# Mutating a nanobody against a Bacillaceae WYL domain-containing protein

Target sequence: MVKQLEKARKEKRPIEIIYVKKDNAVSQRTILVYGVTDTYIKAYCLKKKQPRIFKLDSILAASFVKKTYPLYA

Starting nanobody: QVQLVESGGGLVQAGGSLRLSCAASGRIDDNFIMGWFRQAPGKEREFVAAILRFDGKTYYADSVKGRFTISRDNAKNTVYLQMNSLKPEDTAVYYCAAAEIDDTNPYSERWYDYWGQGTQVTVSS

Co-folded model of the target and the binder:
């Protein structure tokens, strides 16, 4: 997962994440990553145009937005 | 529960310096952000600076960059705000704030859960 987030940061590509908040609420976010550390990521929420800090350990999944990929299997 | 106690406020002449302290007690761990907001009379409370406990990453309002420095001493659960080159427009009640990081906007007071009582800073001309 960290490698995907760093690739998204380097390529300036939107990435979708599944995030679990401390109250166990689960949500999907489309974000632009601009910082990755061992503990957290710094991102922009594209929909709300707000900076956000996410705990890395609370990210369940990450996947690139498919419209930005070439053809897949 | 987290409790925050500010100290170090006072009266200072323009161009002078003050150092604010915020001592935290209760359950504070490495995934917390701590910072400072200020409120001048008749104005909304505004962000000043914040620091992450884990790695010391800092955030500043544009109006204080280069003049104010936030720092931390994790052994004492304390953050400091060194305020240099003070101006009359820096006059405000300064509030310490803290939150556990969890989908956090570091610049917005809505994401901070714990607040101190405030300390008055007055900068005279």
């Amino acid at each position: 997962m960290v490698k995907q987030l760093e690739k998204a940061r380097k390529e300036k590509r939107p990435i979708e994440i599944i995030y679990v908040k401390k109250d166990n609420a689960v949500s999907q976010r489309t974000i632009l990553v601009y910082g990755v550390t061992d503990t957290y990521i710094k991102a922009y929420c594209l929909k709300k145009k707000q900076p956000r800090i996410f705990k890395l350990d609370s990210i369940l999944a990450a996947s690139f937005v498919k419209k930005t990929y070439p053809l897949y299997a | 529960q987290v409790q925050l106690v500010e100290s170090g406020g006072g009266l200072v002449q323009a161009g002078g310096s003050l150092r604010l302290s915020c001592a935290a007690s209760g359950r504070i761990d490495d995934n917390f952000i701590m910072g400072w907001f200020r409120q001048a009379p008749g104005k909304e409370r505004e962000f000043v600076a914040a620091i992450l406990r884990f790695d010391g990453k800092t955030y500043y309002a544009d109006s204080v960059k280069g003049r104010f420095t936030i720092s931390r001493d994790n052994a004492k659960n304390t953050v400091y705000l060194q305020m240099n080159s003070l101006k009359p427009e820096d006059t405000a009640v300064y509030y310490c704030a803290a939150a556990e990081i969890d989908d956090t906007n570091p610049y917005s007071e809505r994401w901070y859960d714990y607040w101190g009582q405030g300390t008055q800073v007055t900068v005279s001309s």

The site lies mostly on the target's strands, where Tyr19, Tyr40, Pro51, Ile53 and Phe54 offer packing surfaces among the basic Lys21, Lys22, Arg29, Lys42 and Arg52. Numbering is sequential along each chain and follows no antibody scheme.

All structures and outcomes here come from computation, and none from measurement. Each mutant is built on the working design, the best nanobody so far, and compared with it.

## CDR3 and the surface around target Arg52

Mutant 1 puts serine in place of Asp103. This CDR3 aspartate forms salt bridges with target Arg29 and Arg52, rests against target Tyr19 and Phe54, and pairs its backbone with target Ile53. The variant is predicted to bind less tightly than the working design. No reliable pose emerges, plausibly because serine cannot balance the arginines' charge.

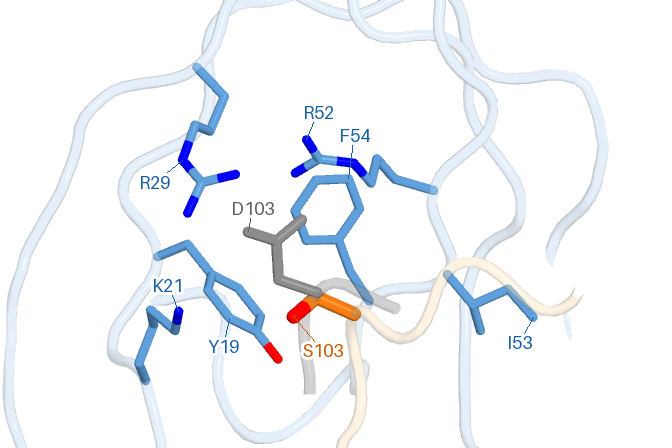
Serine (orange) in place of Asp103 (gray), overlaid on the earlier pose, with target residues including Arg29 and Arg52 in blue. In every panel, a dashed line is a polar contact in that particular model; some don't hold up in repeat predictions, and the text doesn't count them.

Mutant 2 has serine in place of Leu52, which contacts target Tyr40 and Ile53, and tyrosine in place of Trp111, which lies against target Arg52. The modelled complex shows impaired binding. Its geometry is uncertain, and lost nonpolar surface at either position could be responsible.

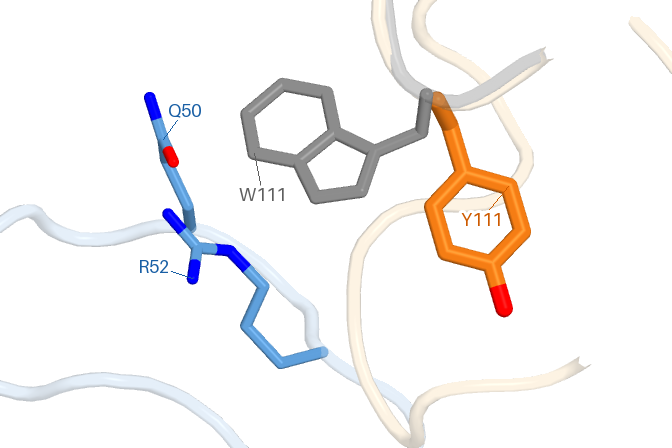
Tyrosine in place of Trp111, overlaid on the earlier pose beside target Gln50 and Arg52.

Mutant 3 puts valine in place of Asp103, the partner of target Arg29 and Arg52. The complex is predicted to be less stable. The nanobody finds no dependable placement, and missing charge is again the likely cause.

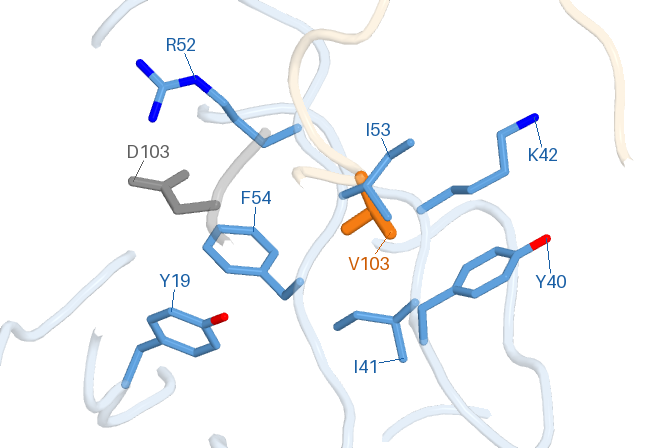
Valine in place of Asp103, overlaid on the earlier pose near target Tyr19, Arg52 and Phe54.

Mutant 4 puts aspartate in place of Trp111, whose ring meets target Arg52. This strengthens predicted binding and is carried forward. Asp111 forms a salt bridge with that arginine, which also gains a backbone hydrogen bond from binder Asp103 and packing from binder Asn105. Target Lys22 switches its salt bridge from binder Asp113 to Glu100. An opposite charge apparently suits the arginine better than an aromatic face.

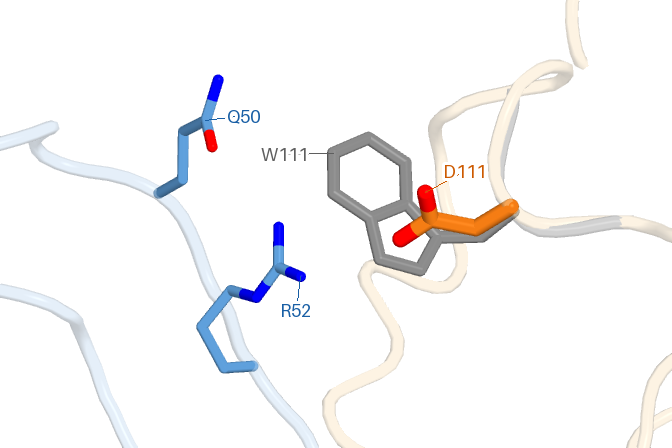
Aspartate in place of Trp111, with target Gln50 and Arg52.

## The strand carrying target Ile53

Mutant 5 has leucine in place of Tyr59, which leans on target Ile53, and valine in place of Thr104, whose backbone bonds to the same residue. Predicted binding moves sharply upward, and both mutations are kept. Leu59 makes no lasting contact, Val104 retains the backbone bond, and binder Glu100 now packs against target Lys22. Valine's preference for extended backbones may help, but the two effects cannot be separated.

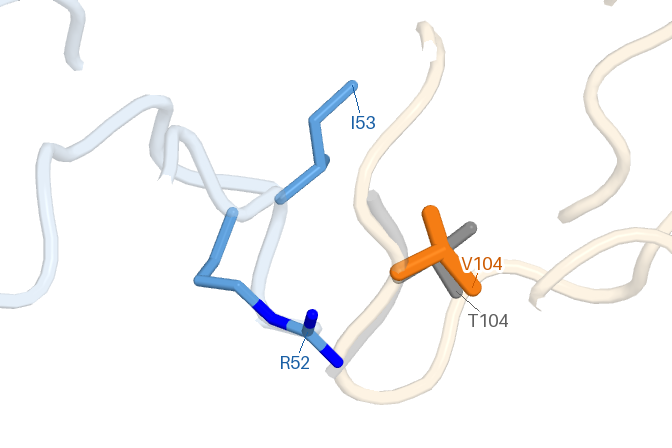
Valine in place of Thr104, with target Arg52 and Ile53.

Mutant 6 puts isoleucine in place of Leu52, the CDR2 residue against target Tyr40 and Ile53. With this mutation, binding is expected to go up, so it joins the working design. Ile52 keeps only the tyrosine contact. Binder Asp102 gains packing against target Tyr19, while binder Glu100 loses its packing against target Lys22. These shifts do not clearly explain the gain.

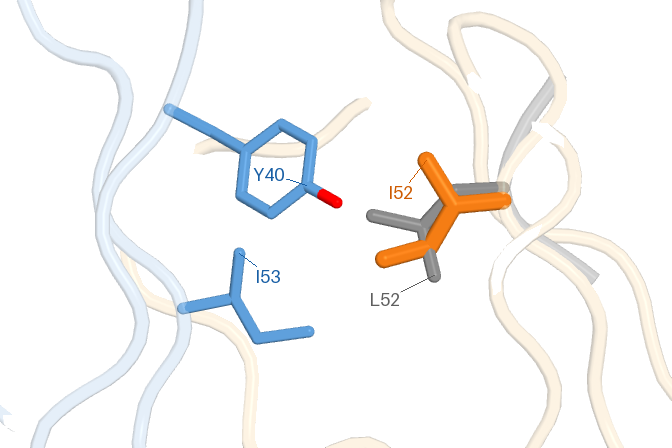
Isoleucine in place of Leu52, with target Tyr40 and Ile53.

Mutant 7 has leucine in place of the salt-bridging Asp103 and alanine in place of Val104, both backbone partners of target Ile53. The variant is predicted to bind far less tightly. No trustworthy pose remains. A nonpolar side chain beside the target arginines is probably costly, though alanine may contribute.

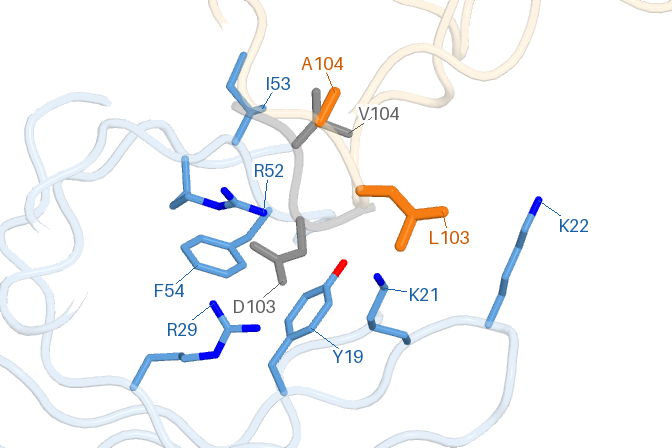
Leucine in place of Asp103 and alanine in place of Val104, overlaid on the earlier pose near target Arg29, Arg52 and Ile53.

Mutant 8 has glycine in place of Lys57, which grazes target Tyr40, and asparagine in place of Asp111, which pairs with target Arg52. The computed complex shows impaired binding. Gly57 has no persistent contact, and Asn111 only brushes the arginine. The lost salt bridge is a likely cause, although glycine could also loosen CDR2.

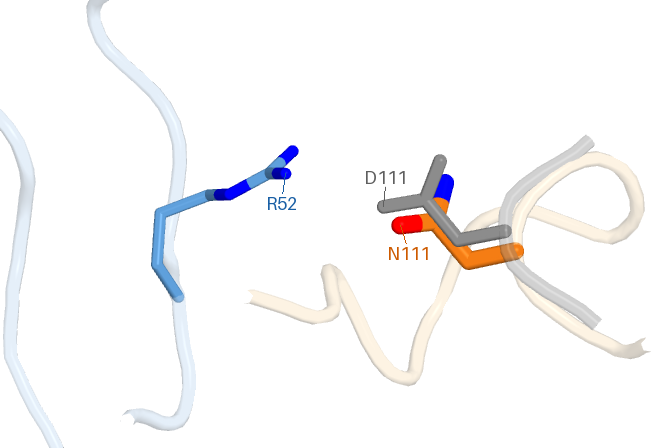
Asparagine in place of Asp111, with target Arg52.

Mutant 9 puts phenylalanine in place of Ile33, a CDR1 residue just within reach of target Ile53. The modelled complex is less stable. Phe33 finds no steady partner, while binder Ile101 gains contact with target Tyr40. The larger ring may disturb the neighbouring loops.

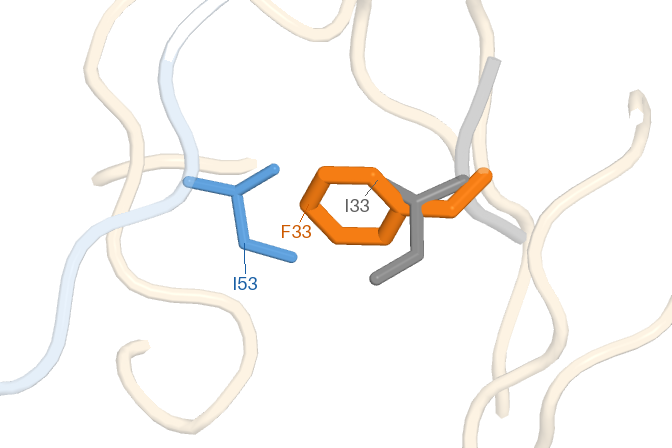
Phenylalanine in place of Ile33, with target Ile53.

## Around target Tyr19 and Tyr40

Mutant 10 has glutamate in place of Asp102 and asparagine in place of Arg110. Asp102 hydrogen-bonds to target Tyr19 and the Lys22 backbone and packs against target Tyr19 and Lys21, while Arg110 skims target Gln50. The pair greatly weakens predicted binding. Glu102 touches both lysines and keeps the backbone bond but loses the tyrosine, and Asn110 has no regular contact. The longer acid may fit poorly, though its effect is not isolated.

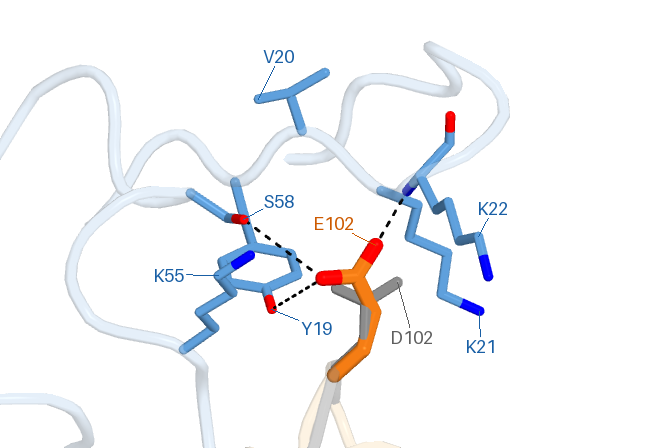
Glutamate in place of Asp102, with target Tyr19, Lys21 and Lys22.

Mutant 11 has leucine in place of binder Phe54, which rests on target Thr39, and glutamate in place of Asp55, which packs against and hydrogen-bonds to target Tyr40. The predicted direction of binding is steeply downward. Leu54 keeps the threonine contact. Glu55 still touches the tyrosine but moves its hydrogen bond to target Thr37, perhaps a poor exchange, although leucine may share the cost.

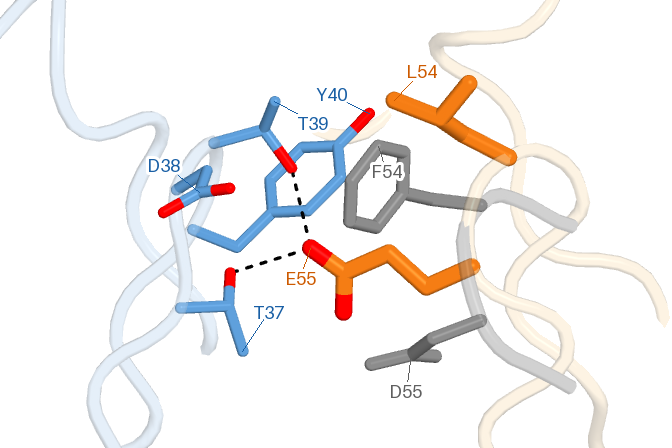
Glutamate in place of Asp55 and leucine in place of binder Phe54, with target Thr37, Thr39 and Tyr40.

Mutant 12 puts glutamate in place of Lys57, at the fringe of target Tyr40. With this mutation, binding is expected to stay about flat, and the working design stands. Glu57 forms a salt bridge with target Lys42, whose benefit may be offset by the cost of stripping water from the charges.

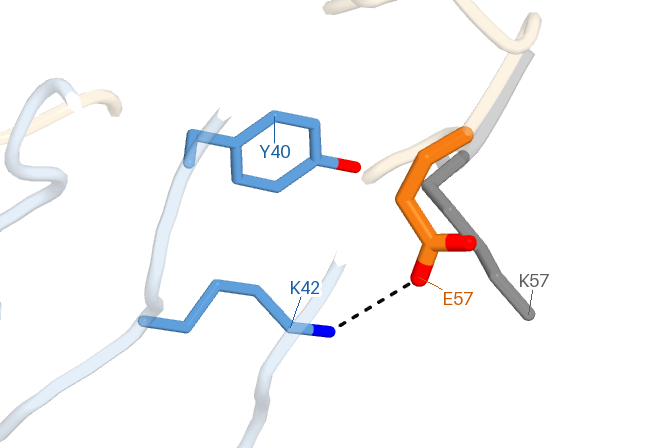
Glutamate in place of Lys57, with target Tyr40 and Lys42.

Mutant 13 puts threonine in place of Asp102, the hydrogen-bond partner of target Tyr19 and the Lys22 backbone. The variant is predicted to bind far less tightly. It cannot be placed with confidence, suggesting that a branched, neutral side chain is a poor substitute for the carboxylate beside the target lysines.

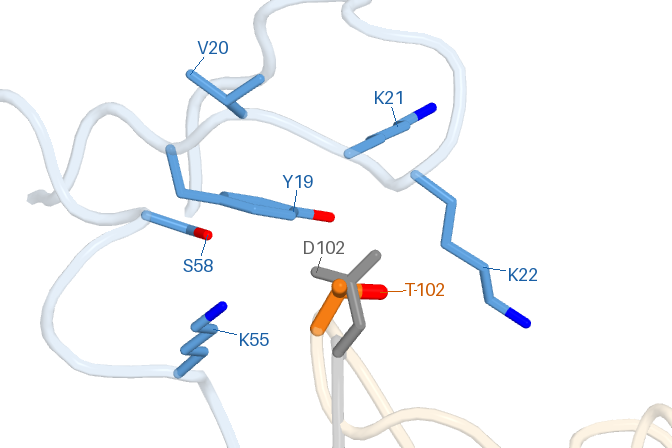
Threonine in place of Asp102, with target Tyr19, Lys21 and Lys22.

## The centre of CDR3 and the tip of CDR2

Mutant 14 has aspartate in place of Asn105 and isoleucine in place of Pro106. Asn105 hydrogen-bonds to target Gln50 and lies along target Pro51 and Arg52, while Pro106 sits against target Ile53. The modelled complex shows severely impaired binding. Its arrangement is unresolved, and losing either the amide or proline's rigidity could be the reason.

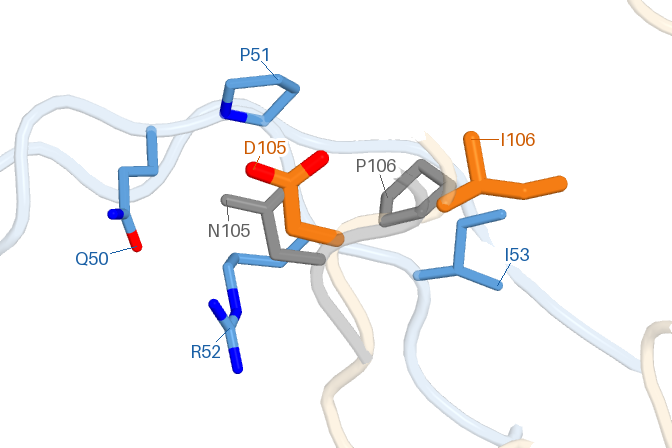
Aspartate in place of Asn105 and isoleucine in place of Pro106, with target Gln50 through Ile53.

Mutant 15 has leucine in place of binder Phe54, next to target Thr39, and glutamate in place of Asp103, which bridges target Arg29 and Arg52. The complex is computed to be less stable. Leu54 holds its contact, while Glu103 pairs with target Lys21 and Arg29 and loses target Arg52 and Tyr19. Length may matter as well as charge, but leucine's share is unknown.

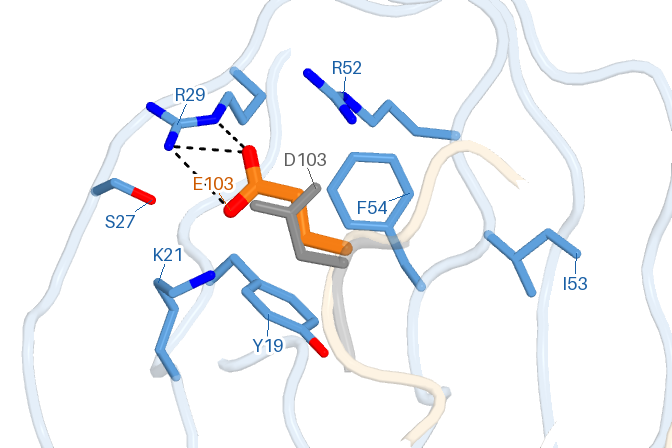
Glutamate in place of Asp103, with target Lys21, Arg29 and Arg52.

Mutant 16 has glycine in place of Asp102 and glutamine in place of Asp103, the acids facing target Tyr19 and its basic neighbours. This greatly weakens predicted binding. No convincing pose is found, consistent with the losses seen when either acid alone is made neutral.

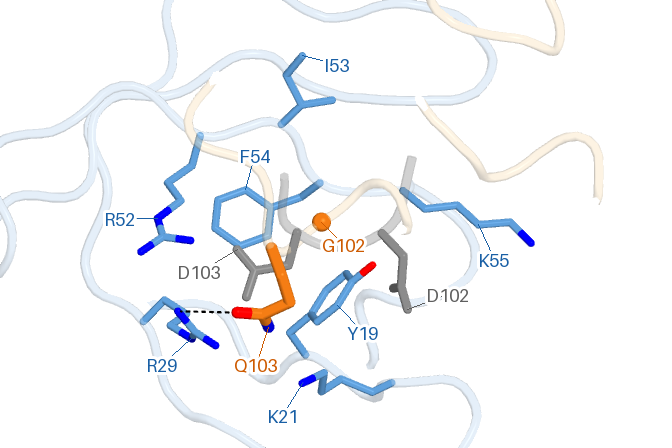
Glutamine in place of Asp103 and glycine in place of Asp102, with target Tyr19, Arg29 and Arg52.

Mutant 17 has isoleucine in place of Asp103 and leucine in place of Asn105, both of which contact target Arg52. Predicted binding heads sharply downward. The binding mode is uncertain, probably because hydrocarbon side chains supply neither salt bridges nor hydrogen bonds.

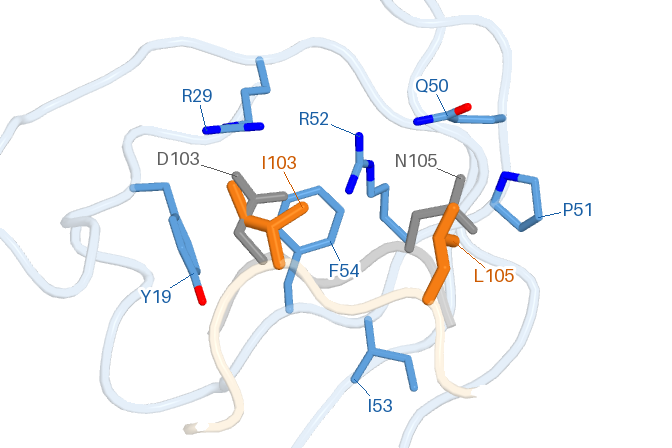
Isoleucine in place of Asp103 and leucine in place of Asn105, with target Arg29, Gln50 and Arg52.

Mutant 18 has valine in place of binder Phe54, which touches target Thr39, and glutamate in place of Lys57, which grazes target Tyr40. With both applied, binding is expected to go up, and both are kept. Val54 packs against target Tyr40, and Glu57 pairs with target Lys42. Since Glu57 alone made little difference, valine seems to bring the gain, by itself or together with that salt bridge.

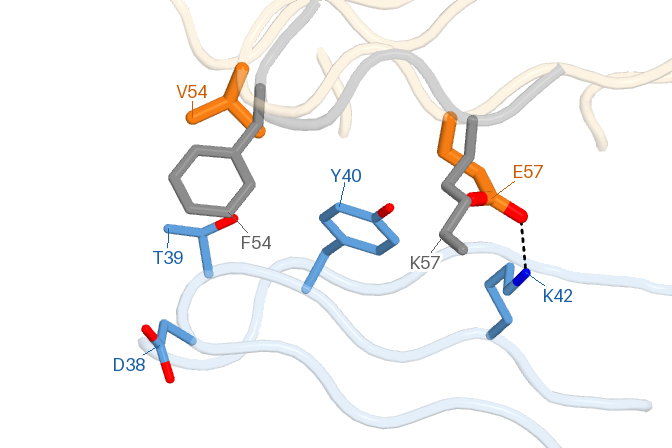
Valine in place of binder Phe54 and glutamate in place of Lys57, with target Thr39, Tyr40 and Lys42.

## The whole interface

Mutant 18 is the best design overall and is predicted to bind far better than the starting nanobody, in a confidently modelled pose. Its new residues are Ile52, Val54, Glu57, Leu59, Val104 and Asp111.

Final sequence: QVQLVESGGGLVQAGGSLRLSCAASGRIDDNFIMGWFRQAPGKEREFVAAIIRVDGETLYADSVKGRFTISRDNAKNTVYLQMNSLKPEDTAVYYCAAAEIDDVNPYSERDYDYWGQGTQVTVSS

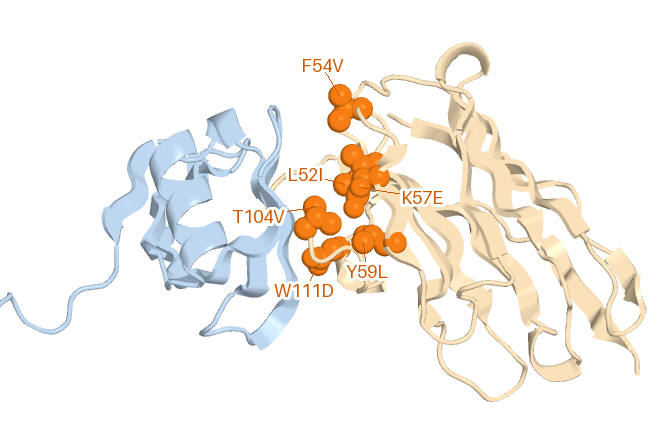
The final complex, with the target pale blue, the binder pale orange and side chains that differ from the start as orange spheres.

The predictions favor an acidic CDR3 against this basic surface: Asp102 at target Tyr19 and the Lys22 backbone, Asp103 between target Arg29 and Arg52, and Asp111 at target Arg52. Binder positions 103 and 104 pair their backbones with target Ile53, and binder Asn105 and Pro106 pack alongside. Val104 and Leu59 are favored as a pair, their separate roles untested.

In CDR2, the predictions favor β-branched, nonpolar Ile52 and Val54 against target Tyr40, with Asp55 retained as its hydrogen-bond partner. Glu57 reaches target Lys42 but offers no clear benefit alone.

They argue against neutral residues at binder positions 102 and 103 and phenylalanine at 33. More tentatively, since these mutations came in pairs, they disfavor longer acids at 55, 102 and 103, serine at 52, neutralizing Asp111, and replacing Asn105 and Pro106.